Side-chain changes in a minibinder against an S24 family peptidase

The target was an S24 family peptidase from Coriobacteriia, or possibly one domain of it. The site lay across several strands and their neighbouring loops, offering hydrophobic side chains, exposed backbone and a few charged residues. A 64-residue minibinder met it mainly through its first helix, with some help from its third. All structures and binding outcomes here were computed from models of the complex, not measured.

Target sequence: MDQIDPVTKKPKGSPYMPAGAMPVVASSATVPLLTLGRVHAGSLADEEEVAHRVEVPASVCAGHPRAFALEVEGDCMNRVIPEGSHVLVDPDRQPANGSIAVVETEDYRAVMRRWYKGSTKLMLSADSFEDYEDMIFGMDDGPVRVIGTVVWFQAADEME

Starting binder sequence: REYFDTIIELMIALSYAVTIGTPEAKQEAKDFIKSVIKKYKNSKDKKWKKLVEILYEVLEEISQ

This is the structural model for those sequences.
Amino acid sequence: MDQIDPVTKKPKGSPYMPAGAMPVVASSATVPLLTLGRVHAGSLADEEEVAHRVEVPASVCAGHPRAFALEVEGDCMNRVIPEGSHVLVDPDRQPANGSIAVVETEDYRAVMRRWYKGSTKLMLSADSFEDYEDMIFGMDDGPVRVIGTVVWFQAADEME
Amino acid sequence: REYFDTIIELMIALSYAVTIGTPEAKQEAKDFIKSVIKKYKNSKDKKWKKLVEILYEVLEEISQ
């Protein structure tokens, strides 16, 4: 029996990009956020300063009004966030397990990893097509400073 | 450390001013920018000198 599992028809279009015509699409107003830094999704490296504007949808900014943009360097999170993307980091949101957090390391660098906190250990894990070892912090390690939680990202590449 | 923290706080203040868009939020950002410029405008540190240059430009844009 090769019946299609669903009885109902599948929608052909998406709710945001219907096939065919788009006579009036509510414009996503954007705001230019000044980014002054990078976050490293790879090795912990000292980087030169960044100063440029990135356009972020106004609705996203309104939901996270103190969130700020960082440019992603490295490939530790590239299953989710490609290198060269910009991430929006909310400093008022504490990471939950599975969240993508931005933390400061001892070398005063910002690193981006998945956050997994247990009773005795904190694990910061890559989500990458490359193999990376987890960063593990126990109770005897110094504190890990949370800069914020990634709540949005914007890829740099357009499809060709 | 102090530079790193200052950068974060500047980005937060600027994002808030642009997003909320009220005169009060913009004034808070301007005041913070001015305080950073005042504190570091005579610094010999290359990072601070470059930041101060950027902040003069940002301050002028907000003041329009």

In round 1, the I12W form of the binder was predicted to grip the target far less tightly than the starting design, the initial running best. Binder Ile12, in the first helix, had rested against target Arg66, Phe68 and Pro91. The variant could not be placed reliably, perhaps because the broad indole ring needed more room than this spot allowed.

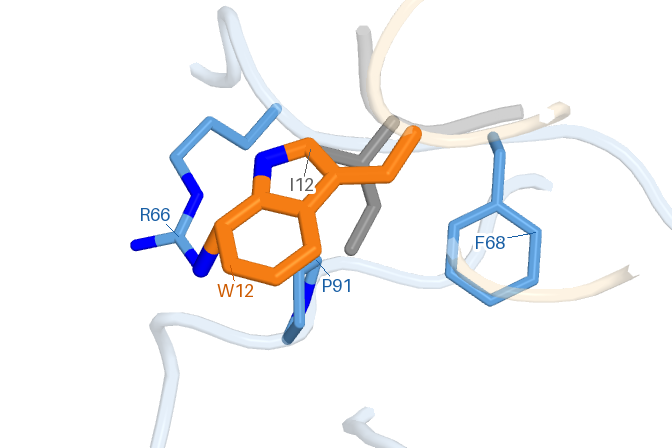
The I12W change is shown with target Arg66, Phe68 and Pro91, with the old side chain gray, the new one orange and target residues blue. In every panel, a dashed line is a polar contact in that particular model; the text goes by what most predictions agree on, which may be fewer bonds.

In round 2, simulations of the complex had the M11H variant binding far less favorably than the running best. Binder Met11 had lain against target Thr35, Leu36, Phe68 and Leu70. No dependable pose emerged with histidine, whose rigid, polar ring probably suited this largely greasy patch less well than a flexible methionine.

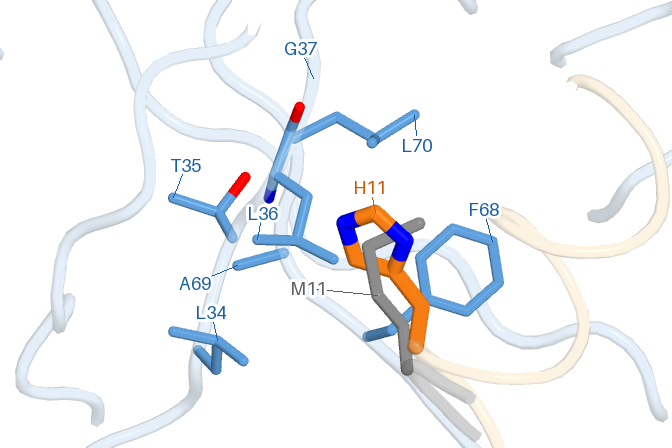
The M11H change is shown with target residues including Thr35, Leu36, Phe68 and Leu70.

With I8A and M11S included in round 3, the binder was expected to underperform the running best by a wide margin. Binder Ile8 and Met11 had both touched target Phe68, and the smaller replacements gave no trustworthy complex. Lost hydrophobic bulk was a plausible cause, though neither change could be blamed separately.

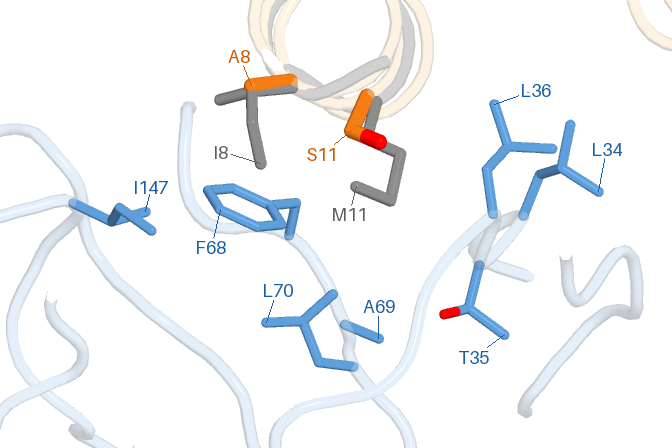
The I8A and M11S variant is laid onto the earlier pose near target Leu36, Phe68, Leu70 and Ile147.

In round 4, the modelled interaction of the R1S variant lost much of its strength against the running best. Arg1, in the loop at the binder's start, had leaned on target Tyr108. The variant had no reliable pose, and that peripheral contact did not readily explain so large a drop.

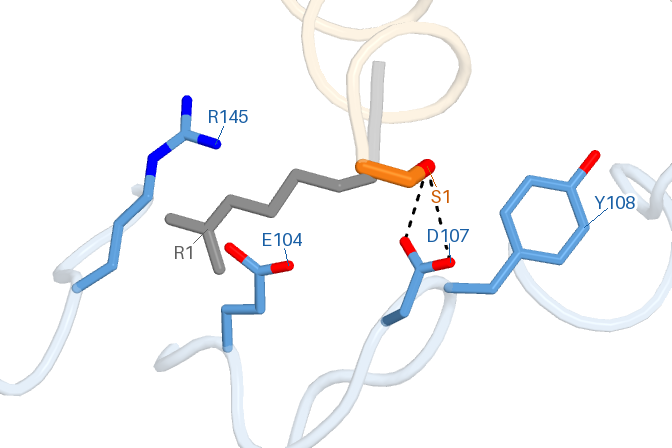
The R1S change is shown with target Glu104, Asp107, Tyr108 and Arg145.

Carrying M11I in round 5, the binder was impaired in predicted binding relative to the running best. It adopted a different pose, in which Ile11 met target Met123 instead of the patch around Phe68. Isoleucine is hydrophobic but branches close to the backbone, so methionine's reach and shape seemed to matter too.

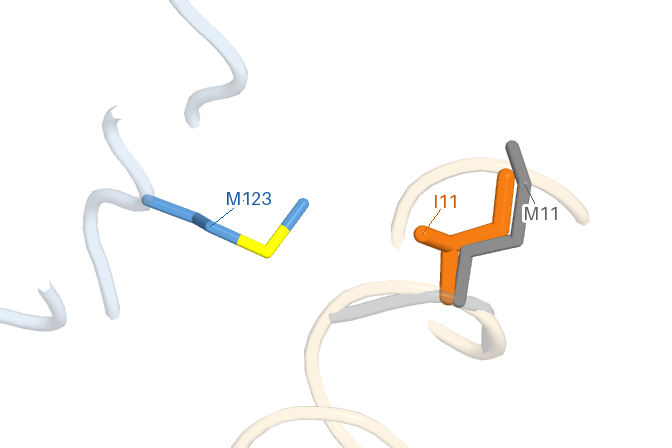
The M11I change is shown near target Met123, with the old binder laid onto the new pose.

In round 6, the form with R1K and S15I was predicted to hold the target far less tightly than the running best. Binder Arg1 had touched target Tyr108, while binder Ser15 had hydrogen-bonded to the backbone of target Ala67. The variant found no convincing position. An isoleucine side chain cannot make that bond, but the paired changes left the cause unresolved.

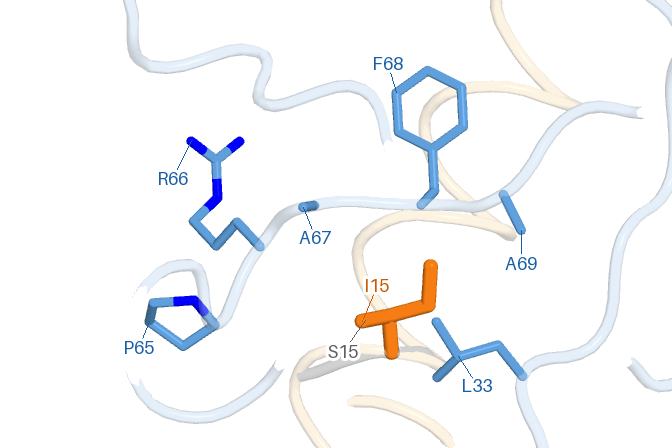
The S15I change is laid onto the earlier pose near target Pro65, Arg66, Ala67 and Phe68.

In round 7, the variant with F4L and I8L bound about as favorably as the running best in simulations. Binder Phe4 had contacted target Glu104, Tyr108, Arg109, Ala110 and Ile147, whereas Leu4 met Leu44 and Glu104. Binder Leu8 kept target Phe68 and added Leu44 and Ile147, possibly offsetting the losses, which included a backbone hydrogen bond between binder Tyr16 and target Pro65. The pair was not kept.

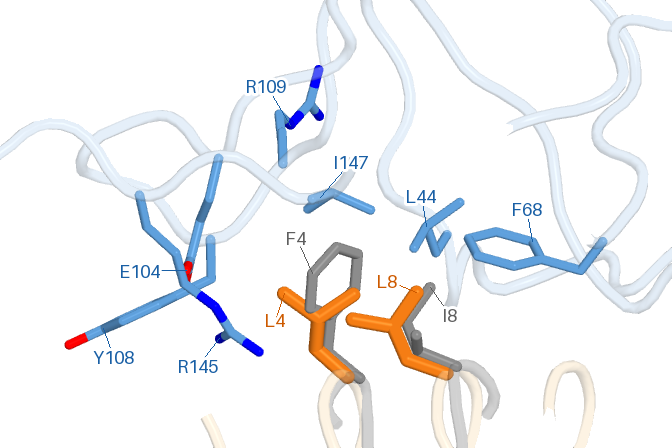
The F4L and I8L changes are shown with target residues including Leu44, Phe68, Glu104 and Ile147.

With T19R in place for round 8, the binder was expected to fall far short of the running best. Binder Thr19 had sat against target Cys61 and Pro65. A long, charged arginine may have been hard to accommodate there, although no reliable complex was available to show it.

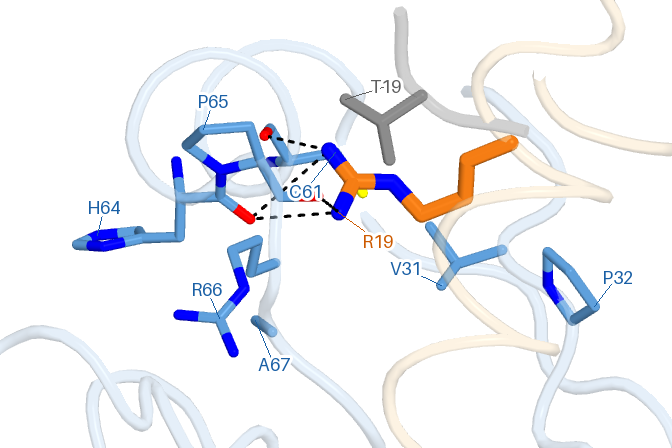
The T19R change is shown with target residues including Val31, Cys61 and Pro65.

In round 9, the computed interaction of the I7W variant lost strength against the running best. Binder Trp7 retained isoleucine's contact with target Leu36 and reached Arg38 and Val39, while binder Ser15 and Val18 also gained contacts. However, binder Phe4 lost target Ala110, binder Ile54 lost target Ala51, and the Tyr16 backbone bond to target Pro65 disappeared. The larger ring apparently disturbed the fit elsewhere, and the starting design remained the running best.

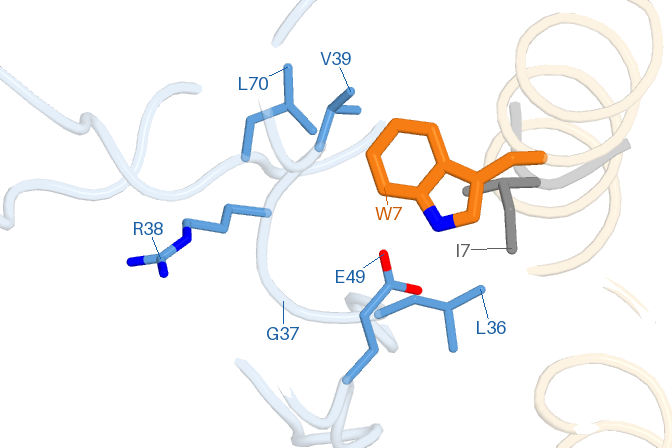
The I7W change is shown with target residues including Leu36, Arg38 and Val39.

Carrying L14H in round 10, the binder improved on the running best in predicted binding. Leu14, in the first helix, had only grazed target Leu34. His14 settled against target Leu33 and Leu34 and hydrogen-bonded to the Leu34 backbone, suggesting that this strand suited a ring able both to pack and to meet a polar group. Binder Val58 also reached target Leu34, while binder Phe4 lost target Arg109. L14H was carried forward.

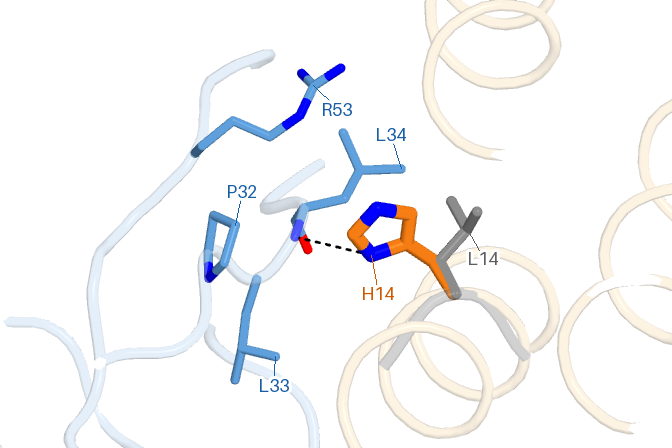
The L14H change is shown with target Pro32, Leu33, Leu34 and Arg53.

In round 11, the I7S form was predicted to grip about as tightly as the running best. Binder Ile7 had by then touched target Leu36 and Leu44, and serine kept only Leu36. Binder Leu51 gained target Leu36 and binder Phe4 regained target Arg109, perhaps compensating. The change was set aside.

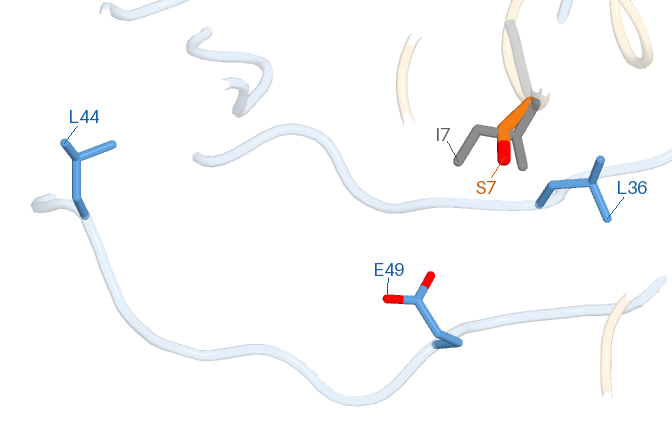
The I7S change is shown with target Leu36, Leu44 and Glu49.

In round 12, simulations had the R1Y variant binding more favorably than the running best. Binder Tyr1 lay against target Tyr108, as arginine had, and binder Phe4 recovered target Arg109. Packing between aromatic rings may have helped, but such similar contacts offered no firm explanation. R1Y joined L14H in the running best.

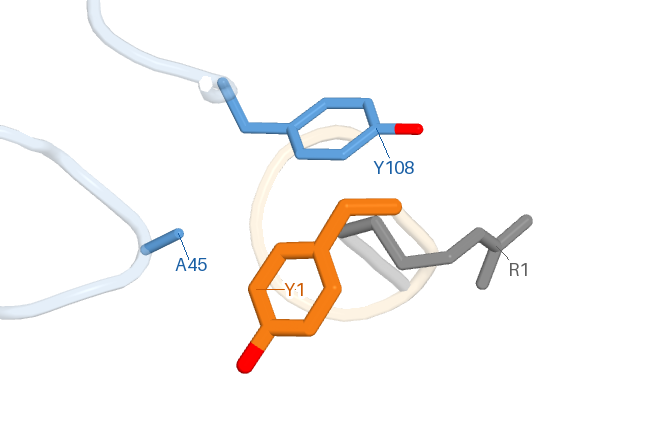
The R1Y change is shown with target Ala45 and Tyr108.

With F4R included in round 13, the binder was expected to track the running best closely. Binder Arg4 gave up phenylalanine's packing against target Leu44, Tyr108, Ala110 and Ile147, but formed a salt bridge with Glu104 and a hydrogen bond to the Tyr108 backbone. It also approached the like charge of target Arg145, and binder Ile7 lost target Leu44. Gains and costs seemed to cancel, and Phe4 stayed.

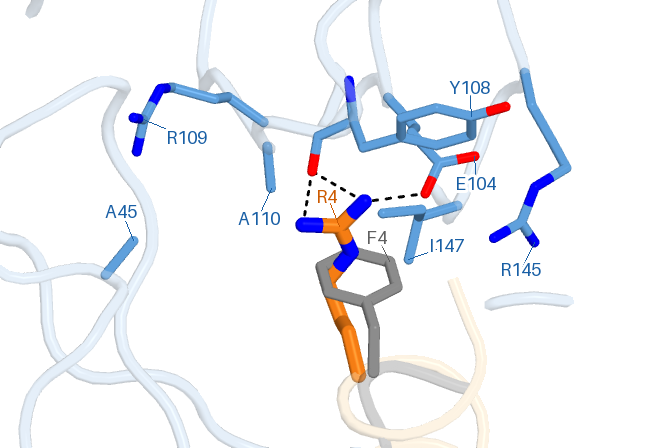
The F4R change is shown with target residues including Glu104, Tyr108, Arg109 and Arg145.

In round 14, the modelled interaction of the I12L variant was weaker than that of the running best. Binder Leu12 kept target Phe68 and Pro91 but exchanged Arg66 for Ala67. Binder Tyr16 lost its backbone bond to target Pro65, and binder Phe4 slipped off target Tyr108. Together with I12W, this suggested that isoleucine's particular shape helped seat the helix. Ile12 was retained.

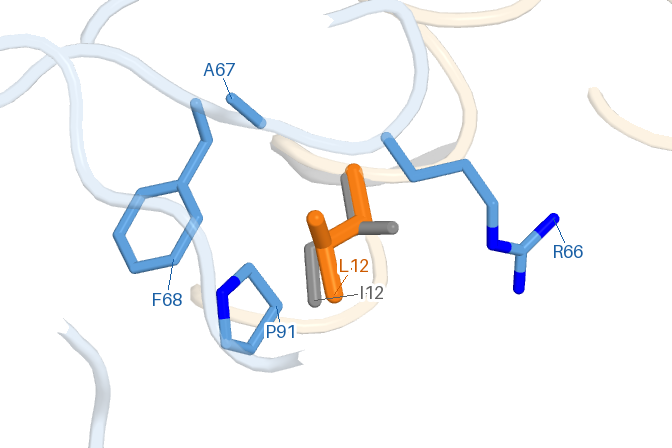
The I12L change is shown with target Arg66, Ala67, Phe68 and Pro91.

Carrying D5N and I20V in round 15, the binder was greatly impaired in predicted binding relative to the running best. The salt bridge from binder Asp5 to target Arg145 became a hydrogen bond, while binder Val20 scarcely reached target Pro65, where isoleucine had rested. Either loss might have outweighed removing a like charge near target Glu104. Neither change was kept.

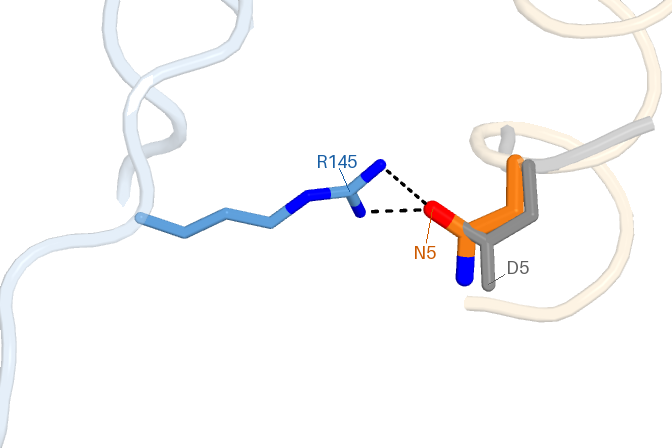
The D5N change is shown with target Arg145.

In round 16, the form with Y1S and I7S was predicted to grip more tightly than the running best. Binder Ser1 left target Tyr108 and merely brushed Glu104 and Arg109, while binder Ser7 kept target Leu36 but not Leu44. Binder Ser15 gained a hydrogen bond to the target Pro65 backbone and binder Leu51 reached target Leu36, although binder Phe4 lost target Leu44, Glu104 and Tyr108. The helix may have settled differently, but neither change could take the credit alone: on earlier backgrounds, Ser1 had fared far worse and Ser7 had made little difference. Both were carried forward.

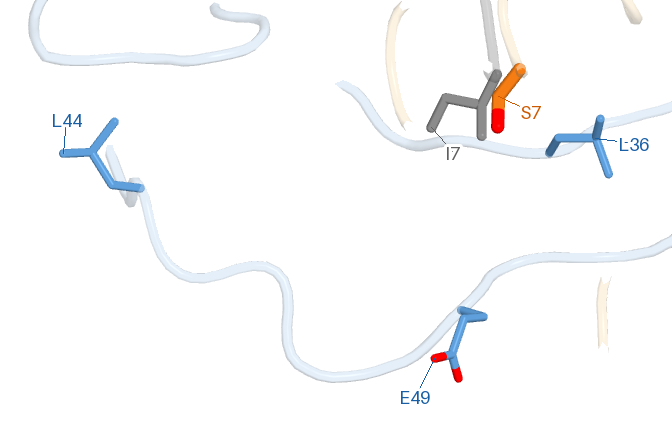
The I7S change is shown beside target Leu36, Leu44 and Glu49.

In round 17, the variant with Y3L and H14Q bound far less favorably than the running best in simulations. Binder Tyr3 had hardly touched target Glu49, whereas binder His14 had engaged target Leu33 and Leu34. Losing histidine was therefore the likelier cause, but paired changes and an uncertain pose left that unproven. Both were discarded.

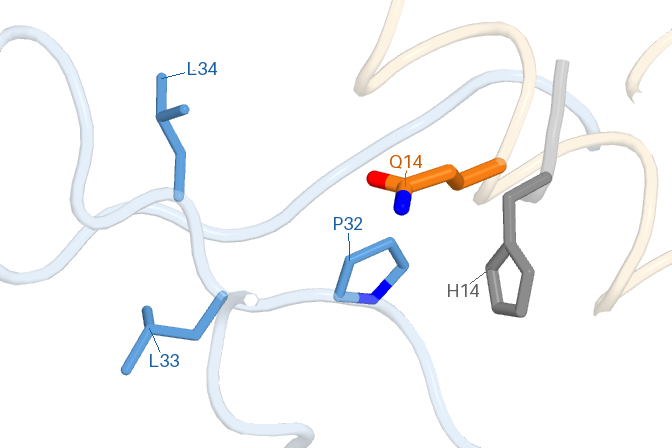
The H14Q change is shown with target Pro32, Leu33 and Leu34.

The overall best was the round 16 design, which differed from the start by R1S, I7S and L14H. It had a confidently modelled interface and was predicted to bind far better than the starting design.

Final binder sequence: SEYFDTSIELMIAHSYAVTIGTPEAKQEAKDFIKSVIKKYKNSKDKKWKKLVEILYEVLEEISQ

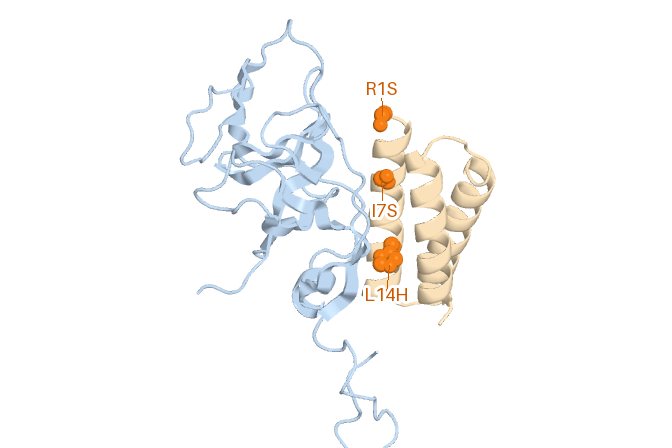
The whole final complex is shown with the target pale blue, the binder pale orange and side chains that differ from the start as orange spheres.

The predictions favored a first helix with well-fitted hydrophobic side chains, Ile8, Met11 and Ile12, gathered around target Phe68. They also favored hydrogen bonds to the target's backbone: binder His14 to Leu34, binder Ser15 to Pro65 and Ala67, and the binder Tyr16 backbone to Pro65. The best design kept binder Thr19 and Ile20 against target Pro65, with salt bridges from binder Asp5 to target Arg145 and from binder Glu61, which was never varied, to target Arg53.

Binder position 4 accepted either aromatic packing or arginine's polar contacts, position 7 accepted a small serine, and the preference at position 1 depended on the surrounding sequence. The models disfavored tryptophan at 7 or 12, arginine at 19, histidine at 11, and even conservative hydrophobic swaps at 11 and 12. Removing the hydroxyl at 15 or the charge at 5 also looked risky, though each was tried only alongside another change.